# Editing a nanobody against a phage gp6-like connector protein

The surface covered by this nanobody was almost entirely helical, a mix of aliphatic, polar and charged side chains with a tryptophan among them. It belonged to the phage gp6-like head-tail connector protein from Dysgonomonas, and the sequence used may be one domain of that protein.

Target sequence: MSKISTIEQIEALFMPTAFEIVKKQNPDIDDIDALSLSWKILWSASDLYDEAIENGQTESQALSIAFDLFSNTYQSIAS

Starting nanobody: QVKLEESGGGLVQAGGSLRLSCAASGSTSSINSMGWFRQAPGKEREFVADIILSRGKTYYADSVKGRFTIYRDNYKNTVYLQMNSLKPEDTAVYYCNAFDLPAIRQYWGQGTQVTVSS

Backbone model:
């Protein structure tokens, strides 16, 4: 499988998931507001990645921290 | 609960400037980011700018890059939108928005009208 840049990887893999989470939590939300909230989740993940890199963690560790945002969020909603 | 209180809107000539303010109060400890959206009559609400409060990372819509600047105060409970080189197309109701990361929830202000005359 070809490698994708970290920002593109986060967007491509997790934007549909973020949108699904938002729609599940807010069934009556319109698409523009759902998209805005989805981007806020992705920007938060990107910031967690950048913070981890600044703290001296590896790219793999930083990516794992960013992806844990979605894993923890999904578990919270599914309960 | 989070309450958002906007101010700073008004009427301005094209080429002019305004600064919007939004103060967050209530249970604000989990607010991750704050920003601005706008809605013109007959159009959908659109993203304008956002700032991650802890680290100051900013995001802008392409239509406002280079003209608008979002920034936060030292307490991270108030954000500002400095709007320069205003155009009639910027006319809209501007809504403050706050994002609660742990709850995956957003809050909206009441909106403040910005009108740019040609």
């Amino acid at each position: 499988m070809s490698k994708i840049s970290t920002i593109e990887q986060i967007e491509a893999l997790f934007m549909p998931t973020a949108f699904e989470i938002v729609k599940k939590q807010n069934p009556d939300i319109d698409d523009i507001d759902a998209l805005s909230l989805s981007w806020k989740i992705l920007w938060s993940a990107s910031d967690l990645y950048d913070e981890a890199i600044e703290n001296g963690q590896t790219e793999s560790q930083a990516l794992s921290i960013a992806f844990d945002l979605f894993s923890n969020t999904y578990q919270s909603i599914a309960s | 609960q989070v309450k958002l209180e906007e101010s700073g809107g008004g009427l301005v000539q094209a080429g002019g400037s305004l600064r919007l303010s939004c103060a967050a109060s209530g249970s604000t400890s989990s607010i991750n980011s704050m920003g601005w959206f706008r809605q013109a009559p007959g159009k959908e609400r659109e993203f304008v700018a956002d700032i991650i409060l802890s680290r100051g990372k900013t995001y802008y819509a392409d239509s406002v890059k280079g003209r608008f600047t979002i920034y936060r105060d030292n307490y991270k409970n108030t954000v500002y939108l400095q709007m320069n080189s205003l155009k009639p197309e910027d006319t809209a109701v501007y809504y403050c928005n706050a994002f609660d990361l742990p709850a995956i929830r957003q809050y909206w202000g009441q909106g403040t009208q910005v009108t740019v005359s040609s």

All structures and changes in binding came from computation, not measurement. Residues were numbered sequentially along each chain, not by an antibody scheme. Each variant was made from the running best, initially the starting nanobody, and compared with it.

## Variant 1: p.Asn32Asp

Binder Asn32, in CDR1, hydrogen-bonded to target Ser44. The edit p.Asn32Asp was predicted to favor binding and was carried forward.

Aspartate kept the bond, perhaps as a better acceptor for the serine hydroxyl. Elsewhere, binder Ile52 gained contact with target Trp43, and binder Lys57 lost its hydrogen bond to target Ser46.

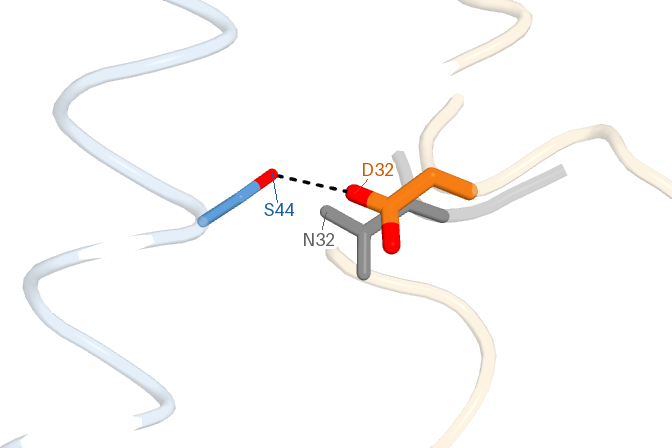
The edit p.Asn32Asp beside target Ser44, with the old side chain gray, the new one orange and target residues blue. The close-ups each come from a single predicted structure, whose polar contacts are dashed; some don't hold up in repeat predictions, and the text doesn't count them.

## Variant 2: p.Gly35Leu

Binder Gly35, in CDR1, had no steady contact with the target. By the model's reckoning, p.Gly35Leu made a far weaker binder than the running best.

No reliable bound arrangement emerged. Gly35 lay between binder residues serving the interface, so a leucine may have crowded them.

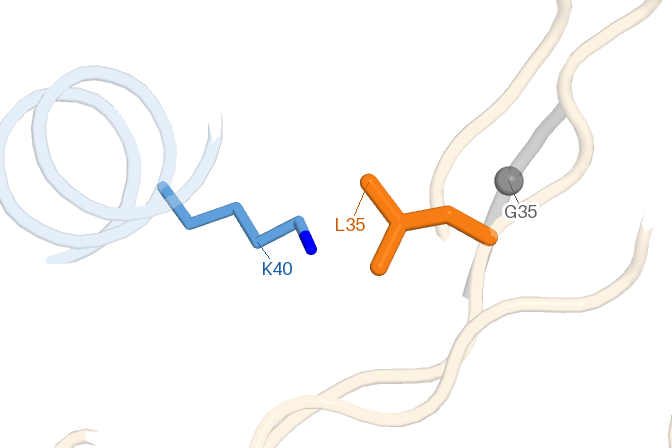
The edit p.Gly35Leu with target Lys40.

## Variant 3: p.Gln106Asp

Binder Gln106, in CDR3, rested against target Leu37. Replacing it with aspartate tended to improve predicted binding, and this variant became the running best.

Asp106 still touched Leu37, and binder Arg55 gained a hydrogen bond to the backbone of target Asp47. The shorter polar side chain may have fitted more easily, though the local contacts did not explain the gain.

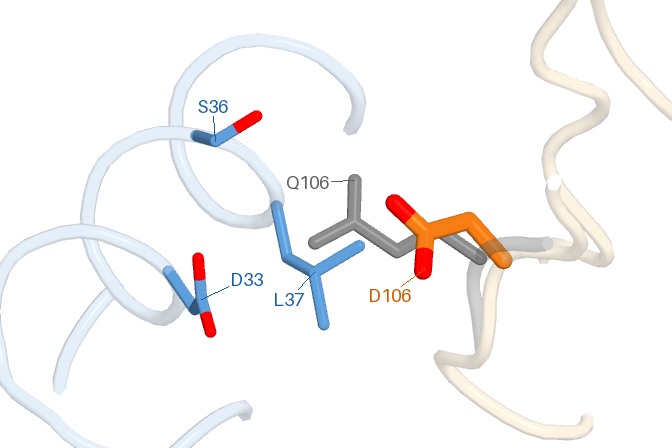
The edit p.Gln106Asp with target Asp33, Ser36 and Leu37.

## Variant 4: p.Phe99Pro

Binder Phe99, in CDR3, lay against target Leu37, Lys40 and Ile41. Given p.Phe99Pro, the nanobody was expected to bind much worse.

The complex could not be modelled with confidence. Proline removed a broad hydrophobic ring and restricted the backbone, and either change could have been responsible.

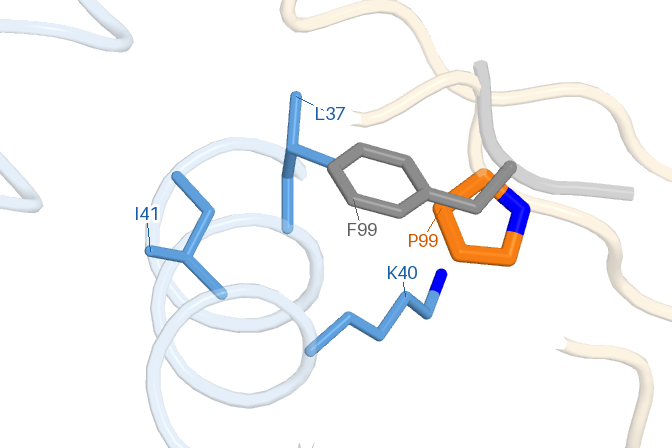
The edit p.Phe99Pro with target Leu37, Lys40 and Ile41.

## Variant 5: p.Ile104Val

Binder Ile104, in CDR3, touched target Ile21, Val22, Gln25, Ile41 and Thr73, with a backbone hydrogen bond to target Asn26. In the model, p.Ile104Val rendered the binder stickier, and the edit was kept.

Valine exchanged Ile41 and Thr73 for target Ile77 while preserving the other contacts. Still branched and nonpolar but one carbon smaller, it probably sat more comfortably in this mostly hydrophobic pocket.

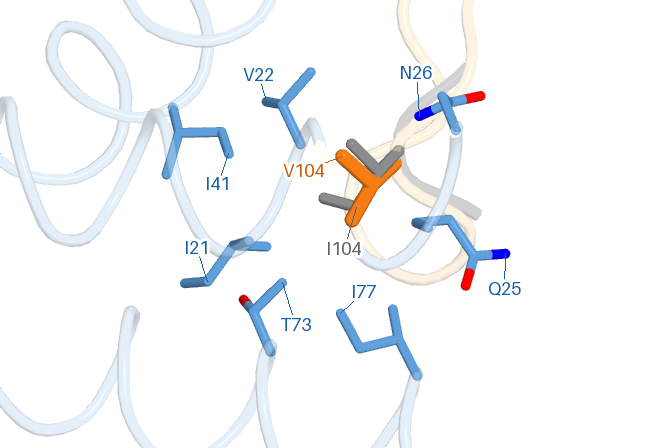
The edit p.Ile104Val with target Ile21, Val22, Gln25, Asn26, Ile41, Thr73 and Ile77.

## Variant 6: p.Tyr59His

Binder Tyr59, in CDR2, leaned on target Trp43 and hydrogen-bonded to its backbone. The edit p.Tyr59His disfavored binding in the prediction and was dropped.

Histidine stayed against Trp43 but lost the hydrogen bond, probably for lack of reach. A new salt bridge from binder Arg55 to target Glu51 apparently did not compensate.

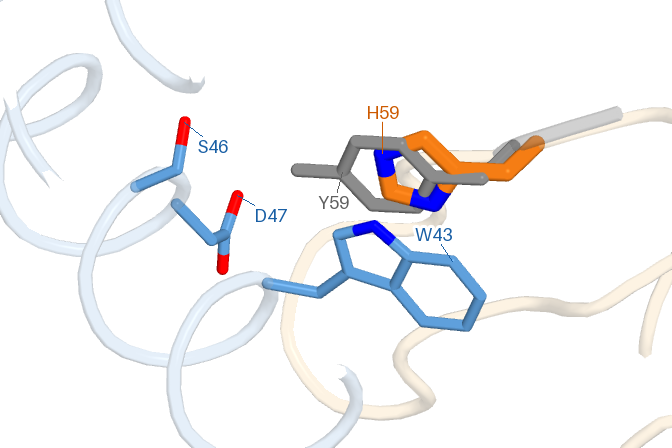
The edit p.Tyr59His with target Trp43, Ser46 and Asp47.

## Variant 7: p.Phe99Tyr

Binder Phe99 covered target Leu37, Lys40 and Ile41. The model judged the p.Phe99Tyr variant a much weaker binder than the running best.

Tyrosine touched the same residues, so the contacts left the loss unexplained. Its hydroxyl may have been crowded, or buried without a partner, on this largely nonpolar patch.

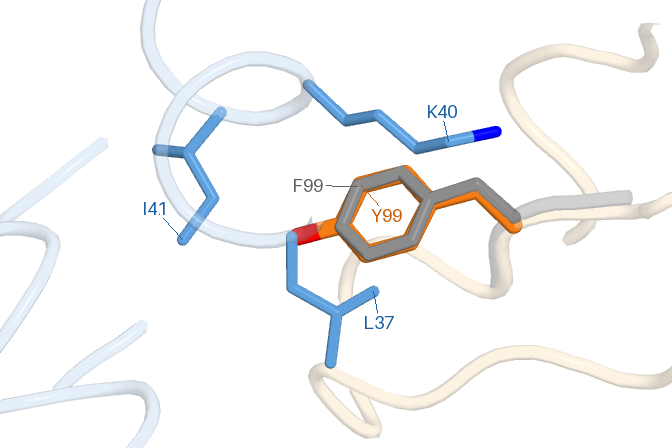
The edit p.Phe99Tyr with target Leu37, Lys40 and Ile41.

## Variant 8: p.Arg55Tyr

Binder Arg55, in CDR2, lay along target Asp47 and Glu51 and formed salt bridges with Asp47 and Glu54. Tyrosine here tended to worsen computed binding sharply.

The ring still touched Asp47 and Glu51, but the salt bridges vanished, as did the contact of binder Ile52 with target Trp43. A neutral side chain was probably a poor match for this acidic stretch of helix.

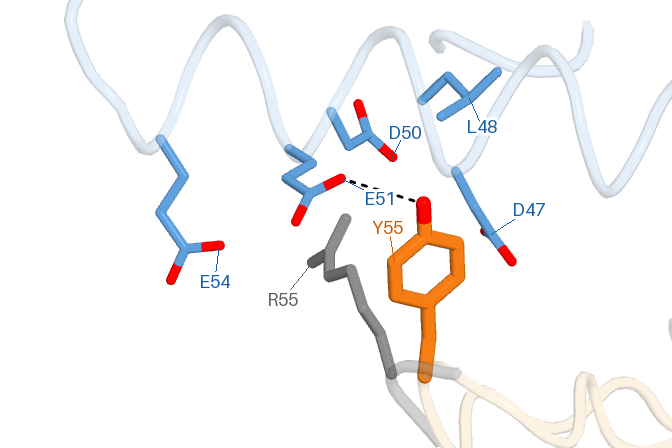
The edit p.Arg55Tyr with target Asp47, Asp50, Glu51 and Glu54.

## Variant 9: p.Val104Asn

Binder Val104 sat among target Ile21, Val22, Gln25 and Ile77, with its backbone bond to Asn26. With p.Val104Asn, the nanobody was predicted to bind far worse.

The model found no dependable way to dock it. Asparagine is close to valine in size, so the likely problem was burying a polar amide among hydrophobic side chains.

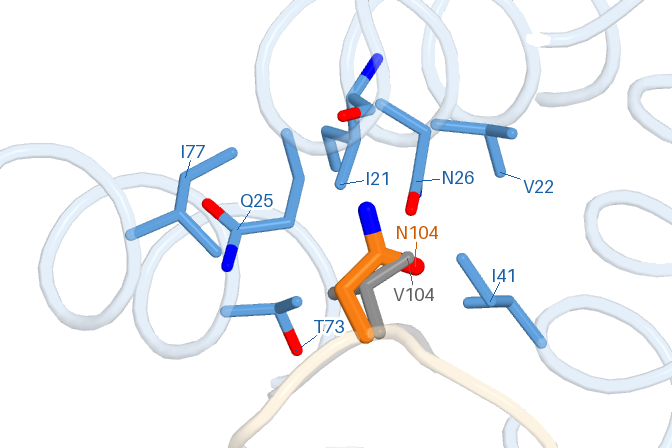
The edit p.Val104Asn, laid onto the earlier design's pose, with target Ile21, Val22, Gln25, Asn26 and Ile77.

## Variant 10: p.Asp106Trp

Binder Asp106 touched target Leu37. The edit p.Asp106Trp left the modelled binder much less sticky toward the target.

Its placement on the target became uncertain. Although leucine might seem a good partner for an indole ring, there may have been too little room for one.

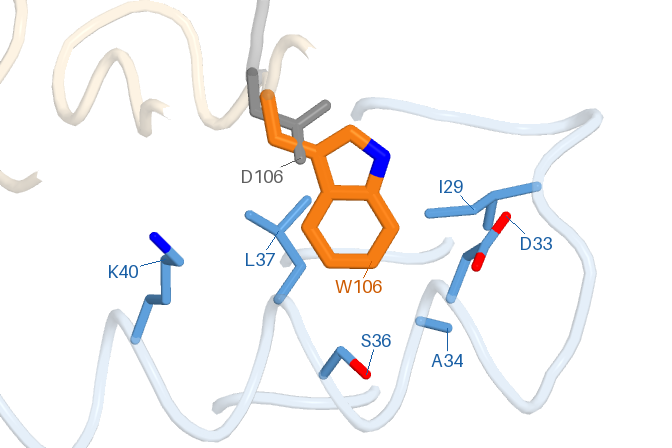
The edit p.Asp106Trp with target Asp33, Ser36, Leu37 and Lys40.

## Variant 11: p.Asp106Val

Binder Asp106 again began against target Leu37. The edit p.Asp106Val was predicted to disfavor binding strongly.

Valine kept that contact. Binder Ser33 gained a hydrogen bond to target Lys40 and binder Glu44 met target Ile32, while binder Phe37 parted from Lys40. Since a small hydrophobic residue also fared badly, position 106 seemed to prefer polarity as well as modest size.

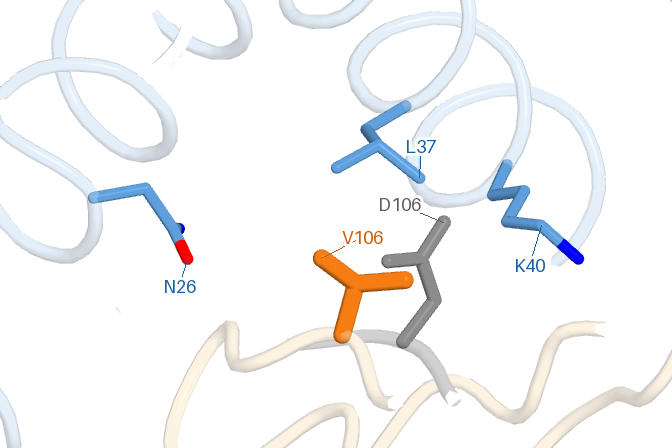
The edit p.Asp106Val with target Asn26, Leu37 and Lys40.

## Variant 12: p.Phe99Gln

The ring of binder Phe99 spanned target Leu37, Lys40 and Ile41. By the model's estimate, p.Phe99Gln gave a far weaker binder than the running best.

No trustworthy complex was obtained. Taken with proline and tyrosine, glutamine suggested that this site needed a sizeable, wholly nonpolar side chain.

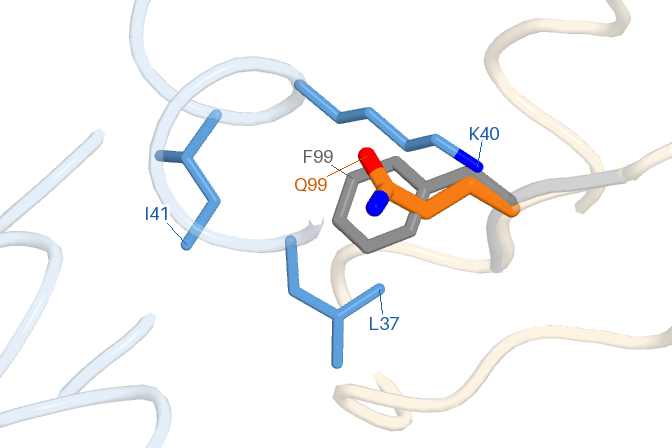
The edit p.Phe99Gln, laid onto the earlier design's pose, with target Leu37, Lys40 and Ile41.

## Variant 13: p.Asp32His

Binder Asp32 hydrogen-bonded to target Ser44. Histidine in its place tended to worsen predicted binding greatly.

His32 kept the bond and also pressed against Ser44. Asparagine, aspartate and histidine all made this bond, so its presence could not explain their order. Compact size and negative charge may have been what mattered.

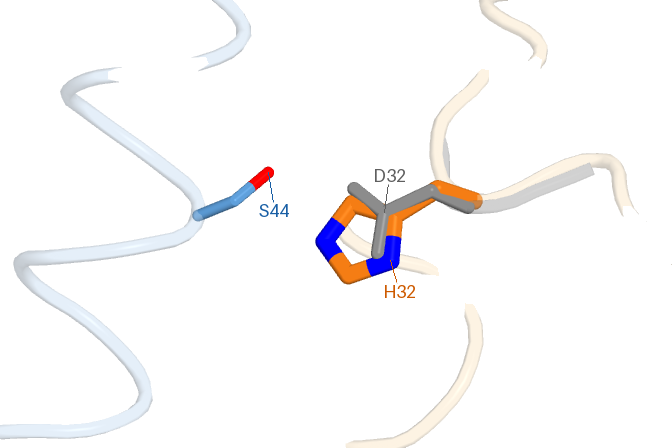
The edit p.Asp32His with target Ser44.

## Variant 14: p.Asn97Phe

Binder Asn97, in CDR3, hydrogen-bonded to target Lys40. Given p.Asn97Phe, the nanobody was expected to bind about as well as before, and the running best stayed unchanged.

The ring lay against Lys40 instead, while binder Phe37 lost contact with that lysine and binder Asp106 with target Leu37. Lysine offers a hydrocarbon stem as well as a charged tip, so the new packing may have offset the losses.

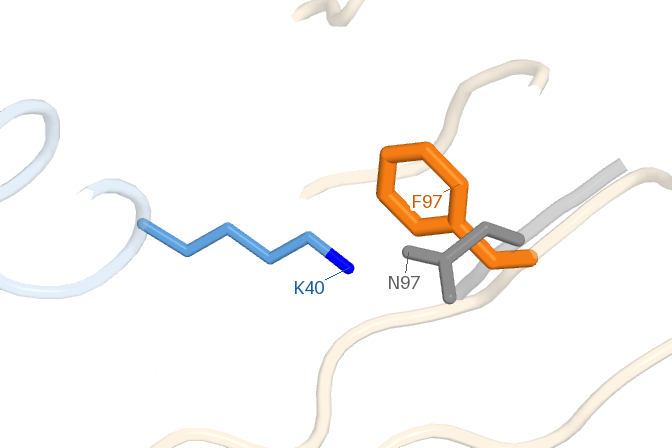
The edit p.Asn97Phe with target Lys40.

## Variant 15: p.Arg55Lys

Binder Arg55 formed salt bridges with target Asp47 and Glu54 and touched Glu51. In the model, p.Arg55Lys made the binder far less sticky.

Lysine paired only with Glu51, and binder Ile52 lost contact with target Asp47. Positive charge alone was apparently insufficient, probably because arginine's longer, forked tip could span carboxylates that lysine could not.

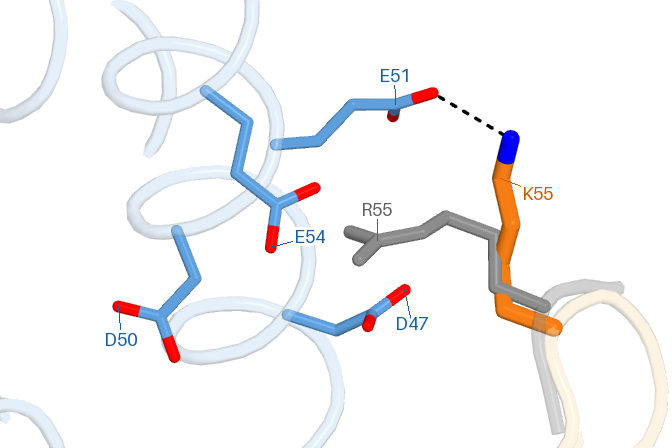
The edit p.Arg55Lys with target Asp47, Asp50, Glu51 and Glu54.

## Variant 16: p.Ile52Leu

Binder Ile52, in CDR2, rested on target Trp43 and Asp47. The edit p.Ile52Leu favored binding in the prediction and joined the running best.

Leucine kept both partners. Binder Arg55 and Lys57 stopped packing against Asp47, and binder Tyr59 lost its hydrogen bond to the Trp43 backbone. These losses did not explain the gain, though leucine's different branching may have suited the tryptophan better.

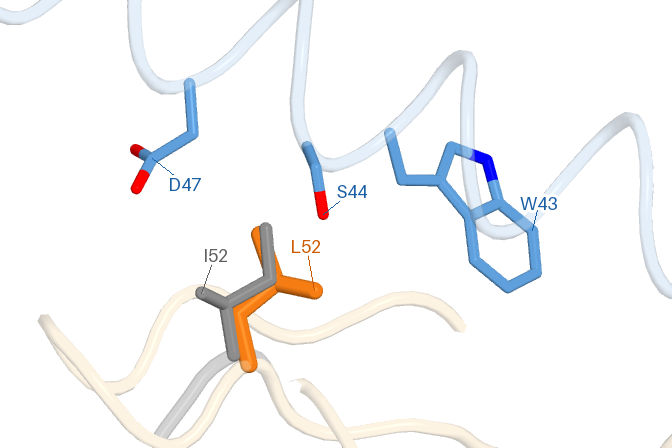
The edit p.Ile52Leu with target Trp43, Ser44 and Asp47.

## Variant 17: p.Leu52Ala

Binder Leu52 lay against target Trp43 and Asp47. By the model's reckoning, the p.Leu52Ala variant was a weaker binder than the running best.

Alanine lost Trp43 and only grazed Asp47. Binder Lys57 came to touch Asp47 and binder Tyr59 hydrogen-bonded to it, but neither seemed to replace the hydrophobic cover over the tryptophan.

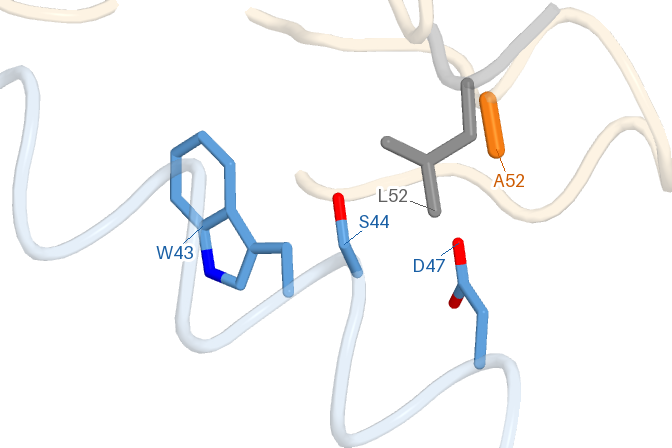
The edit p.Leu52Ala with target Trp43, Ser44 and Asp47.

## Variant 18: p.Ser33Arg

Binder Ser33, in CDR1, just brushed target Lys40. Arginine here tended to worsen modelled binding severely.

Arg33 formed a salt bridge with target Asp47, but the nanobody shifted. Binder Tyr59 gained a hydrogen bond to Asp47, and binder Leu101 met target Ser44 and made a backbone hydrogen bond with target Tyr74. Meanwhile, binder Phe47 and Asp50 both left target Trp43, and Asp50 lost its salt bridge to Lys40. The long cation probably displaced interactions worth more than those it created.

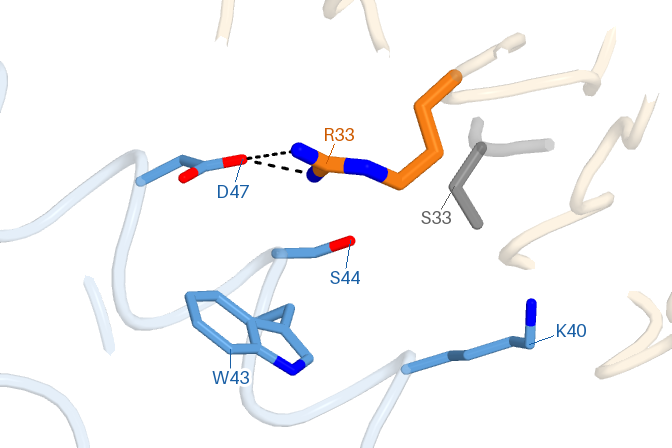
The edit p.Ser33Arg with target Lys40, Trp43, Ser44 and Asp47.

## Variant 19: p.Arg55Lys

With leucine now at position 52, binder Arg55 still bridged target Asp47 and Glu54 and touched Glu51. Given p.Arg55Lys in this background, the nanobody was predicted to bind worse.

Lysine touched Glu51 but formed no salt bridge. Binder Lys57 gained one with target Asp50, which may have softened the loss relative to variant 15. Arginine's reach again seemed to matter.

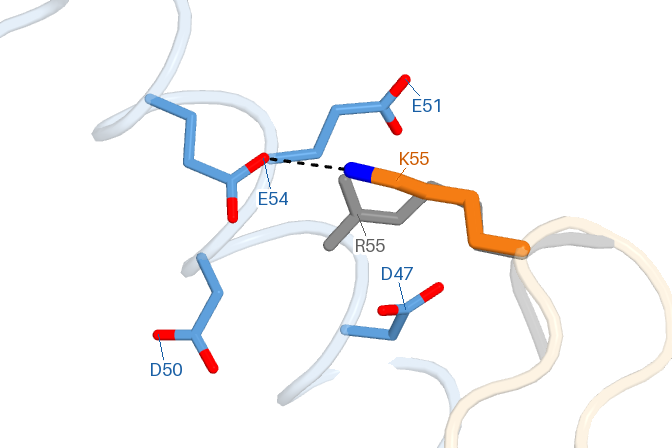
The edit p.Arg55Lys with target Asp47, Asp50, Glu51 and Glu54.

## The resulting design

The best design overall was variant 16, carrying p.Asn32Asp, p.Ile52Leu, p.Ile104Val and p.Gln106Asp. It was predicted to bind far better than the starting nanobody, with a confidently modelled interface.

Final nanobody: QVKLEESGGGLVQAGGSLRLSCAASGSTSSIDSMGWFRQAPGKEREFVADILLSRGKTYYADSVKGRFTIYRDNYKNTVYLQMNSLKPEDTAVYYCNAFDLPAVRDYWGQGTQVTVSS

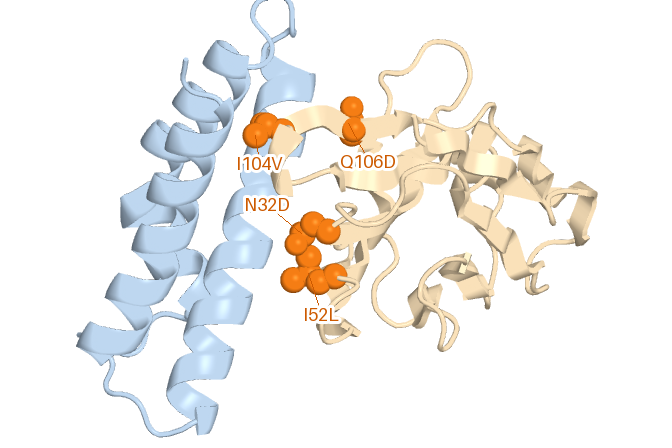
The whole final complex, with the target pale blue, the binder pale orange and side chains that differ from the start as orange spheres.

## What this target wants from a binder

The predictions favored closely fitted hydrophobic side chains: binder Phe99 over target Leu37, Lys40 and Ile41, binder Val104 in the pocket of target Ile21, Val22, Gln25 and Ile77, and binder Leu52 against target Trp43. Among polar positions, they favored binder Arg55 bridging target Asp47 and Glu54, binder Asp32 bonding to target Ser44, and binder Asp106 beside target Leu37. Tyrosine was preferred to histidine at binder position 59, while position 97 accepted asparagine or phenylalanine against target Lys40.

Unedited residues completed the modelled interface. Binder Phe47 and Asp50 lay against target Trp43, binder Asp50 and Phe37 engaged target Lys40, and binder Arg45 paired with target Asp33. In CDR3, Leu101 touched target Ile41, while Pro102 and Ala103 made backbone hydrogen bonds with target Ser76 and Gln25, respectively.

The predictions disfavored bulky replacements at binder positions 32, 33 and 35, polar groups at 99 and 104, proline at 99, hydrophobic residues at 106, alanine at 52, and lysine or tyrosine at 55. Every predicted gain came from a modest change of size, shape or charge at a position already touching the target.